# Minibinder design against ArcB

The target is the aerobic respiration control sensor protein ArcB.

Target sequence: MLDKQLLEQYAELMGDDGVQDMYAAFADNIGGYLNHLQWLVKQRQEQELRNQAHKIKGACRSVGLRQLAQTMEKLERAEWQWQDVEHELAKWEAELPIHQHQIEAWLKARRIE

Starting binder sequence: DEREIIIKKFLKFLKKFKKYIDGDDDDDDEEERKKFKKELKKLRKELKKVQGGDSLLEEILAFVDFFLD

Co-folded model of the target and the binder:
Amino acid sequence: MLDKQLLEQYAELMGDDGVQDMYAAFADNIGGYLNHLQWLVKQRQEQELRNQAHKIKGACRSVGLRQLAQTMEKLERAEWQWQDVEHELAKWEAELPIHQHQIEAWLKARRIE
Amino acid sequence: DEREIIIKKFLKFLKKFKKYIDGDDDDDDEEERKKFKKELKKLRKELKKVQGGDSLLEEILAFVDFFLD
């Protein structure tokens, strides 16, 4: 679920163009952080994985991707087995473009006025 | 007042960041990357000074922290 209240607060504070630029920065960089997270899973590096999940959680929350942030909080703080991590990460990867399209649609709808 | 000033600085940072991504020769300039990171660290410090009790600035701070790793 997209955090529309947060995005609306940003738009009031910095304008629609500011929100667009903020999202673009997230979108251009999230792939690299995901690639690093995937590598850490393959290497079974638990503490480094939790640190990376913390960063990605903050990024997702900050641009209104509340559900994606919740998954990263699980990877950061929950007790899990590596099979659970692999399952959750696969779901997260599949859901990311769906949530990005939601933000992009929200931005587009505001610009049409 | 201080809120408005920090937001203008954040917007200026976002425009610089977009310029670097759209640029064709971003891989040959480690000095520009160092300057960008230094400016970003200054922005984070300023955000920490003003954020007290402002949940929106806290989220902006979290966003800025994402890039400082």
């Amino acid at each position: 679920m997209l955090d529309k209240q947060l995005l609306e607060q940003y738009a009031e504070l910095m304008g629609d163009d500011g929100v667009q630029d903020m999202y673009a920065a997230f979108a251009d960089n999230i792939g690299g952080y995901l690639n690093h997270l995937q590598w850490l899973v393959k290497q079974r590096q638990e503490q480094e994985l939790r640190n990376q999940a913390h960063k990605i959680k903050g990024a997702c929350r900050s641009v209104g991707l509340r559900q994606l942030a919740q998954t990263m909080e699980k990877l950061e703080r929950a007790e899990w087995q590596w099979q659970d991590v692999e399952h959750e990460l696969a779901k997260w990867e599949a859901e990311l473009p769906i949530h990005q399209h939601q933000i992009e649609a929200w931005l587009k709808a505001r610009r049409i006025e | 007042d201080e809120r408005e000033i920090i937001i203008k600085k954040f917007l200026k940072f976002l425009k610089k960041f977009k310029k670097y991504i759209d640029g064709d020769d971003d891989d040959d300039d480690e000095e520009e990357r160092k300057k960008f990171k230094k400016e970003l660290k200054k922005l984070r410090k300023e955000l920490k000074k003003v954020q007290g009790g402002d949940s929106l600035l806290e989220e902006i701070l979290a966003f800025v922290d994402f890039f400082l790793d």

All structures and binding effects here are computed predictions, and none is an experimental finding.

## Round 1

Once p.Leu14Tyr, p.Ile21Arg and p.Glu59Lys are introduced, the predicted interaction between binder and target weakens. In binder helix 1, Leu14 rests against target Asp21 and Met22, whereas tyrosine keeps only Asp21. Binder Arg21 forms a salt bridge with target Asp28, but in helix 3, Lys59 cannot maintain the one that Glu59 makes with target Arg61. The lost packing and charge pairing probably outweigh the gain. The starting design remains the parent.

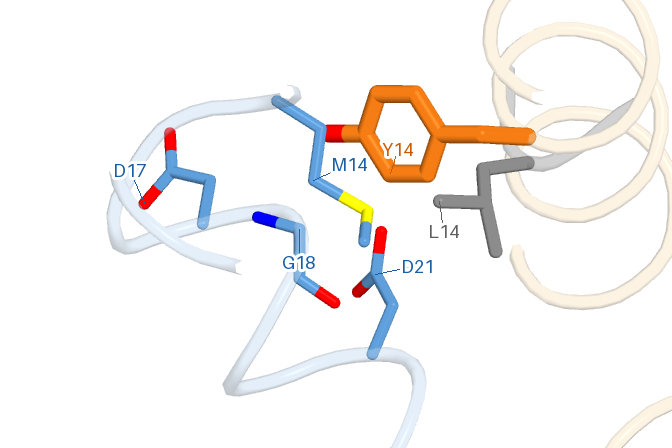
Binder p.Leu14Tyr near target Met14, Asp17, Gly18 and Asp21, with the old binder overlaid on the new pose; the old side chain is gray, the new one orange and target residues blue. Each close-up shows one of several predicted models, with close polar atoms joined by dashes; some don't hold up in repeat predictions, and the text doesn't count them.

## Round 2

Modelling suggests that, with p.Phe10Leu, p.Leu11Ile and p.Phe66Met, the binder retains about the same affinity. In helix 1, the smaller Leu10 keeps target Met14 but loses Met22, and Ile11 meets Met14 as leucine does. In helix 3, Met66 preserves the contacts of phenylalanine with target Asn29, Tyr33 and Ala59, including a backbone hydrogen bond to Tyr33, and adds Phe26. These hydrophobic exchanges appear tolerable together, but the parent is kept.

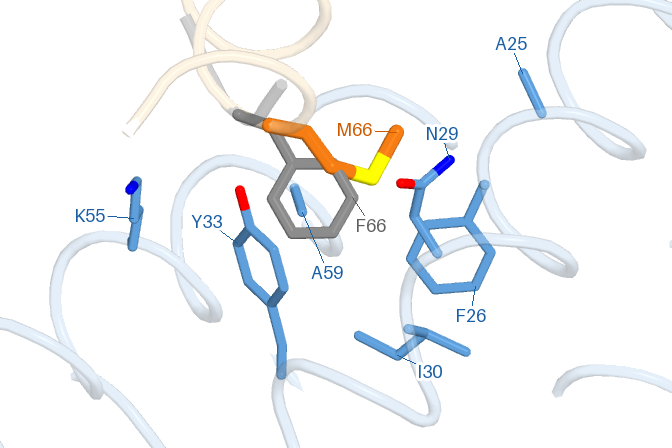
Binder p.Phe66Met among target Phe26, Asn29, Tyr33 and Ala59.

## Round 3

The combination of p.Asp22Ala, p.Glu59Gly and p.Phe66Met is worth a look, because it impairs predicted binding. Binder Ala22 only grazes target Asp28, and Met66 this time misses target Asn29. Having no side chain, binder Gly59 gives up both the contact with target Leu6 and the salt bridge to Arg61. Glycine also tends to destabilize helices, making it the likeliest culprit. The parent stays.

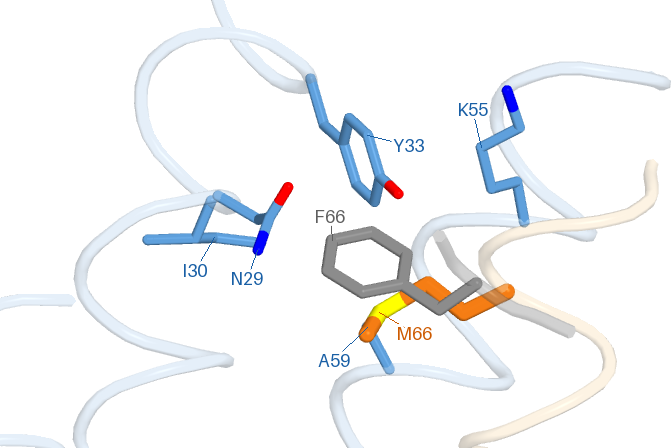
Binder p.Phe66Met beside target Asn29, Tyr33 and Ala59.

## Round 4

Predicted affinity after p.Lys18Arg, p.Phe67Met and p.Asp69Glu is improved. Lys18 in binder helix 1 has no steady partner, but arginine lies against target Asp21 and Ala24 and forms a salt bridge with Asp21. Binder Met67 covers target Ala25 and Asn29 as phenylalanine does. At the binder's C-terminus, Asp69 only brushes target Tyr33 and Lys55, while the longer Glu69 contacts both and makes a backbone hydrogen bond to Tyr33.

Binder Arg33 also gains a salt bridge to target Asp28. Better pairing with the target's acidic residues may help, though no replacement is tested alone. All three are carried forward in the new parent.

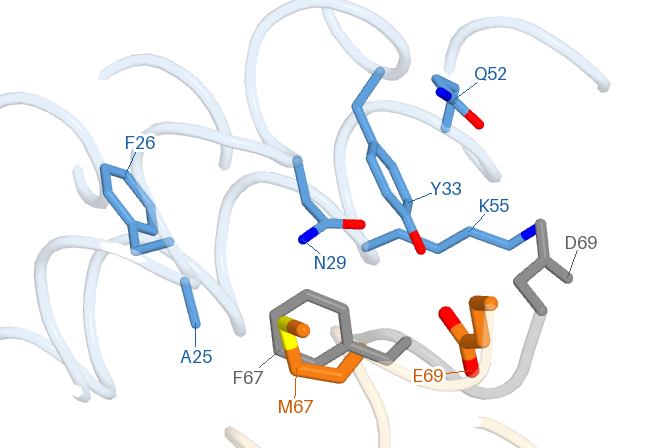
Binder p.Phe67Met and p.Asp69Glu with target Ala25, Asn29, Tyr33 and Lys55.

## Round 5

The variant with p.Leu14Arg, p.Glu59Ile and p.Met67Val, modelled with the target, is seemingly a far weaker binder. It has no reliable placement, so only the parent's contacts offer clues. Binder Arg14 brings charge to a site beside hydrophobic target Met22, Ile59 cannot pair with target Arg61, and Val67 may be too short to span target Ala25 and Asn29. The parent is unchanged.

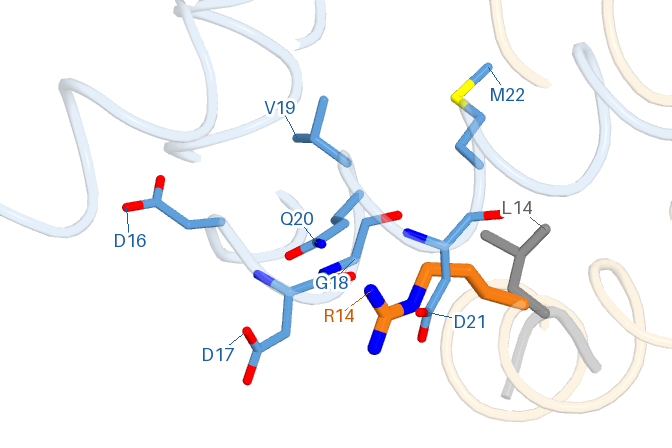
Binder p.Leu14Arg, with the variant overlaid on the parent's pose, near target Gly18, Asp21 and Met22.

## Round 6

Once p.Arg3Thr, p.Glu59Asp and p.Glu69Leu are in place, the modelled interaction weakens sharply. Binder Thr3 loses a faint contact with target Leu13. Binder Asp59 still touches target Leu6 but makes no salt bridge to Arg61, suggesting that reach matters as well as charge. Binder Leu69 stays against target Tyr33 and Lys55 without the hydrogen bond, and the bridge from binder Arg33 to target Asp28 also disappears. The parent is retained.

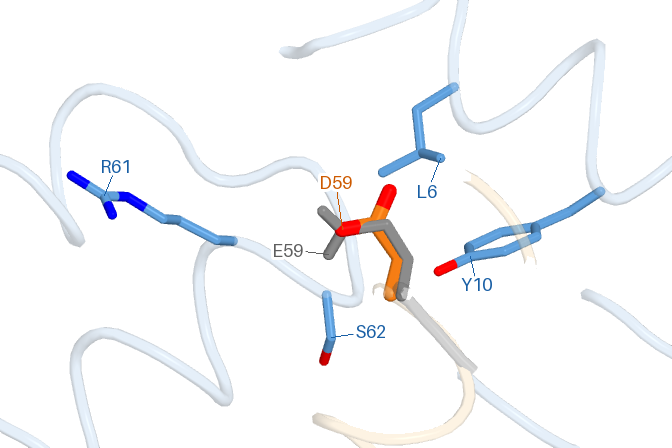
Binder p.Glu59Asp near target Leu6, Tyr10, Arg61 and Ser62.

## Round 7

Modelling suggests that, with p.Leu14Asp, p.Ile60Gln and p.Phe66Tyr, the binder loses much of its affinity. No dependable complex emerges. Judging from the parent, binder Asp14 would face the like charge of target Asp21, and Gln60 would replace a hydrophobic contact with target Tyr10. Binder Tyr66 would add a hydroxyl to the largely nonpolar site formed by target Phe26, Ile30, Tyr33 and Ala59. Any of these could contribute, and none is kept.

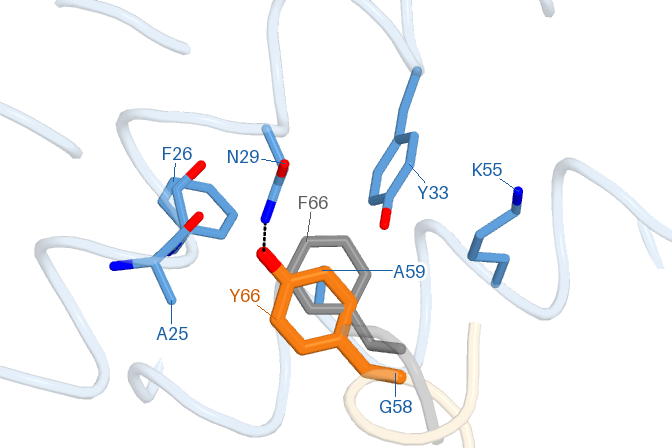
Binder p.Phe66Tyr among target Phe26, Asn29, Tyr33 and Ala59.

## Round 8

The set p.Ile7Val, p.Ile60Leu and p.Glu69Asn merits a look, because it reduces predicted binding. Binder Val7 keeps target Leu13 and adds Met14. Binder Asn69 retains the backbone hydrogen bond to target Tyr33 and the contact with Lys55, though it no longer lies against Tyr33. Where binder Ile60 rests on target Tyr10, leucine only skims it, so side-chain shape may matter here. Binder Ile21 also loses target Ala24 and Asp28. The parent stands.

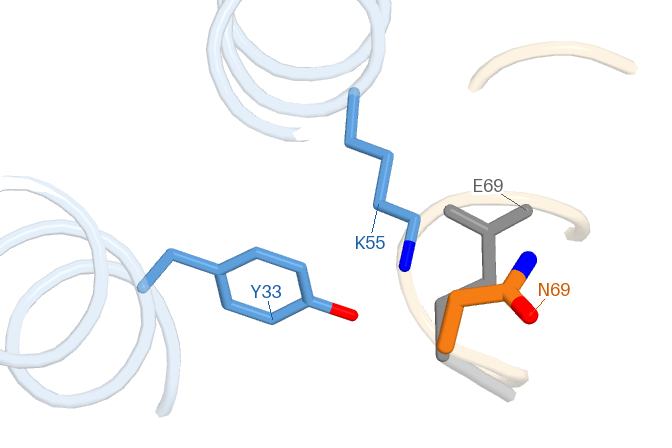
Binder p.Glu69Asn beside target Tyr33 and Lys55.

## Round 9

Expected affinity after p.Arg18Leu, p.Ile60Val and p.Ala62Glu is greatly reduced. The binder adopts a different pose. Its Leu18, unable to pair with target Asp21, moves onto Met22, Ala25, Ala59 and Ser62, a surface that helix 3 covers in the parent. Binder Val60 has no steady partner, while Glu62 pairs with target Arg61. These new contacts belong to the rearranged complex and say little about the original fit. The parent is kept.

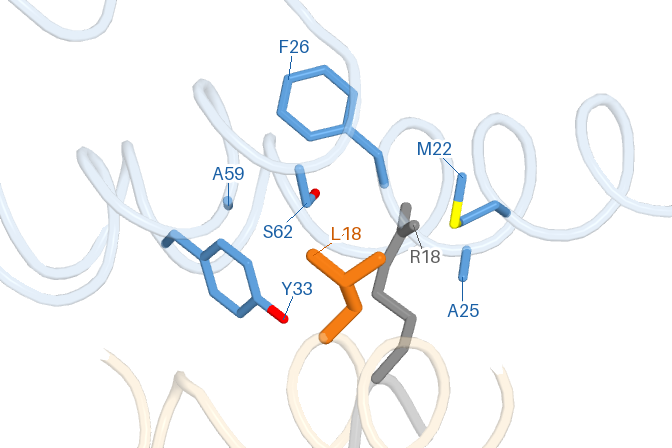
Binder p.Arg18Leu near target Met22, Ala25, Tyr33, Ala59 and Ser62, with the old binder overlaid on the new pose.

## Round 10

Modelled in complex with the target, the variant carrying p.Leu11Tyr, p.Leu56Val and p.Glu69Asn appears to be a stronger binder. Binder Tyr11 keeps the contacts of leucine with target Met14 and Gly18 and extends to a hydrogen bond with Asp17. Tyrosine plausibly suits this meeting of nonpolar and acidic surface. In helix 3, Val56 holds target Gln9 and Tyr10 but releases Leu13, which binder Arg3 now contacts.

Binder Asn69 behaves as in round 8, so it probably does not decide the outcome alone. The bridge from binder Arg33 to target Asp28 is lost and thus seems dispensable. This variant becomes the parent.

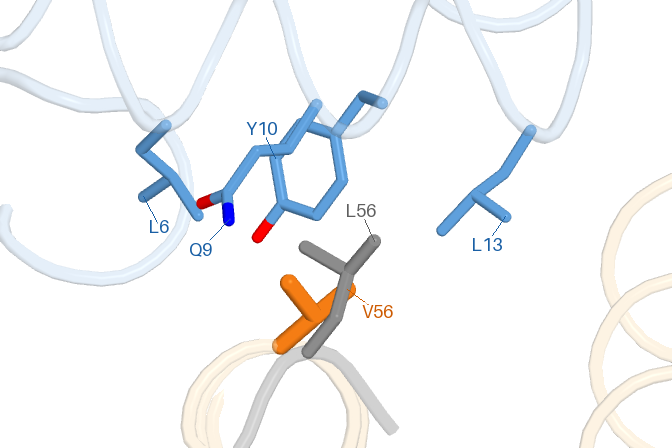
Binder p.Leu56Val with target Leu6, Gln9, Tyr10 and Leu13.

## Round 11

Once p.Tyr11Trp, p.Val56Phe and p.Glu59Ser are introduced, the computed interaction becomes much weaker. Binder Trp11 hydrogen bonds to the backbone of target Met14 but loses Asp17 and Gly18. Binder Phe56 spreads further, onto target Leu6 and Leu13, while the short Ser59 loses target Arg61. The added hydrophobic bulk apparently fails to compensate for the missing polar contacts. The parent stays.

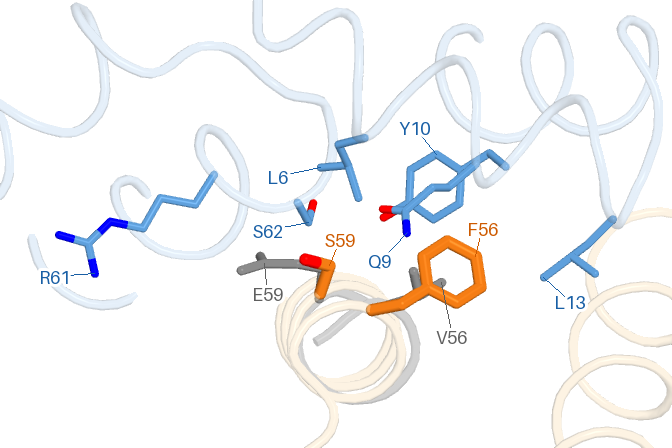
Binder p.Val56Phe and p.Glu59Ser near target Leu6, Gln9, Tyr10, Leu13 and Arg61.

## Round 12

Modelling indicates that, with p.Leu14Met, p.Phe17Thr and p.Phe63Ile, the binder loses affinity heavily. Its position on the target is uncertain. In the parent, Leu14 meets target Met14, Asp21 and Met22, Phe17 covers Ala25, and Phe63 sits among Met22, Ala25, Phe26, Ser62 and Val63. Exchanging both rings for smaller, branched side chains probably leaves this hydrophobic surface underfilled. The effect of binder Met14 cannot be separated out, and the parent is retained.

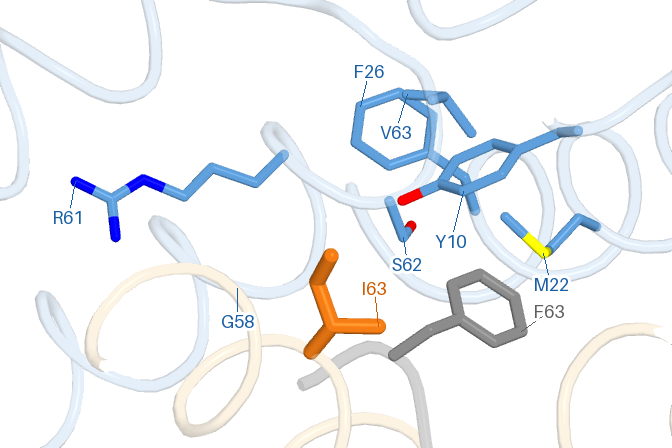
Binder p.Phe63Ile among target Met22, Phe26, Ser62 and Val63.

## Round 13

The trio p.Ile7Trp, p.Tyr11Val and p.Val56Lys is worth examining, because it severely impairs predicted binding. The model finds no trustworthy arrangement. Binder Trp7 may be too bulky where isoleucine meets target Leu13, and Val11 cannot supply tyrosine's hydrogen bond to target Asp17. Binder Lys56 puts a charge where valine lies against target Gln9 and Tyr10. None is carried forward.

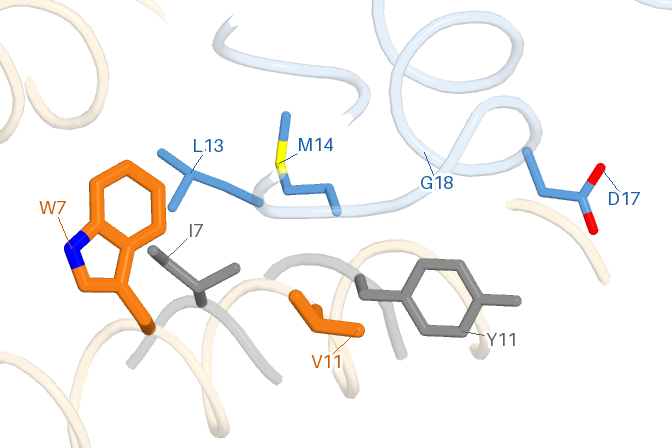
Binder p.Tyr11Val and p.Ile7Trp near target Leu13, Met14, Asp17 and Gly18.

## Round 14

Predicted affinity after p.Phe36Leu, p.Glu59Gly and p.Phe66Met is reduced. Position 36, in binder helix 2, makes no steady target contact with either side chain. Binder Gly59 again loses target Leu6 and Arg61, and Met66 gains target Ala25 but gives up Asn29 and Ile30. Binder Tyr11 also slips off target Asp17 and Gly18. As in round 3, the glycine is the main suspect, since Met66 appears tolerated in round 2. The parent is unchanged.

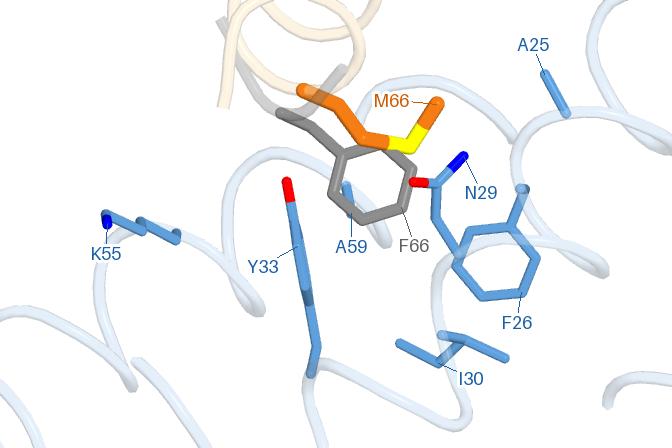
Binder p.Phe66Met with target Ala25, Phe26, Asn29, Ile30, Tyr33 and Ala59.

## Round 15

The p.Arg3Gln, p.Glu59Ala and p.Phe63Tyr variant, modelled with the target, looks like a much weaker binder. It settles into no credible pose. Binder Gln3 alters a contact with target Leu13, and Ala59 cannot form the salt bridge to target Arg61. The hydroxyl of binder Tyr63 may be hard to accommodate among target Met22, Phe26 and Val63. The parent stands.

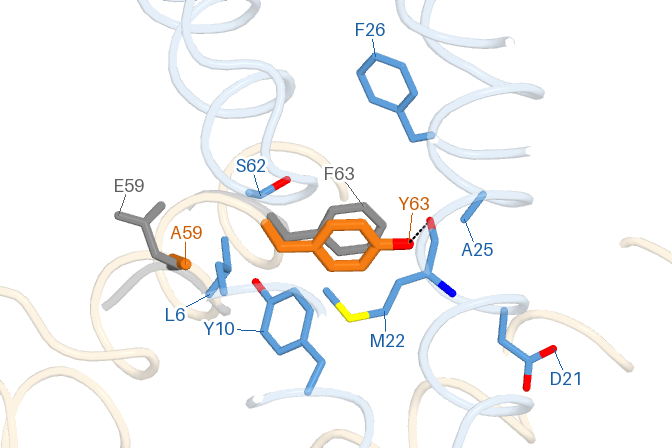
Binder p.Phe63Tyr and p.Glu59Ala near target Leu6, Tyr10, Met22, Phe26 and Ser62.

## Round 16

Once p.Glu59Arg, p.Phe63Met and p.Phe66Met are introduced, the predicted interaction weakens greatly. Binder Arg59 sits close to target Arg61, replacing a salt bridge with like charges. Binder Met63 loses target Ala25 and Val63, and Met66 loses target Ile30 and the hydrogen bond to Tyr33. Repulsion and thinner packing probably both contribute. The parent is kept.

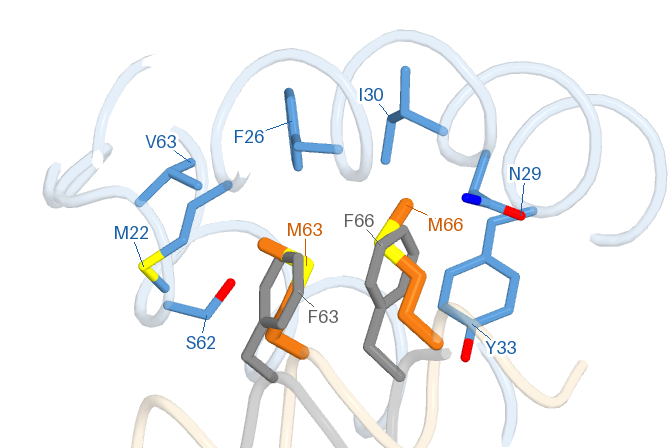
Binder p.Phe66Met and p.Phe63Met among target Met22, Phe26, Ile30, Tyr33 and Val63.

## Final design

The best design is the round 10 variant, which differs from the start by p.Leu11Tyr, p.Lys18Arg, p.Leu56Val, p.Phe67Met and p.Asp69Asn. It is predicted to bind far better than the start, and its interface is modelled with confidence.

Final binder sequence: DEREIIIKKFYKFLKKFRKYIDGDDDDDDEEERKKFKKELKKLRKELKKVQGGDSVLEEILAFVDFMLN

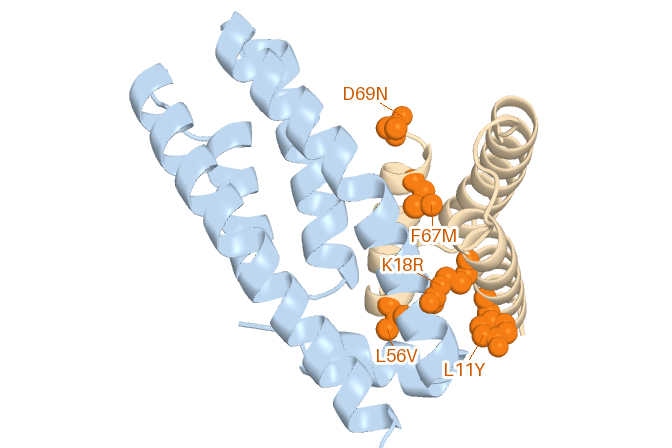
The whole final complex, with the target pale blue, the binder pale orange and side chains that differ from the start shown as orange spheres.

## What the target wants from a binder

The predictions favor hydrophobic packing from binder helices 1 and 3, flanked by matched polar residues. Because replacements are always tested in groups, preferences at single positions are inferences.

At the center, the models favor binder Leu14 against target Met14 and Met22, Ile60 against Tyr10, and Phe63 among Met22, Phe26 and Val63. Every variant altering one of these fares worse. Binder Phe66 fills the site by target Phe26, Ile30 and Tyr33, where methionine can be tolerated. Binder Val56 by target Tyr10 and Met67 by Ala25 and Asn29 extend the nonpolar cover.

Around this core, the predictions favor binder Tyr11 hydrogen bonding to target Asp17, Lys15 and Arg18 pairing with Asp21, and Glu59 pairing with Arg61. Every variant lacking Glu59 is predicted to bind more weakly, even the one with aspartate. At the binder's C-terminus, asparagine or glutamate preserves the backbone hydrogen bond to target Tyr33.

The models disfavor charged or polar side chains in the hydrophobic core, loss of the ring at binder position 63, and short, neutral or positive residues at binder position 59.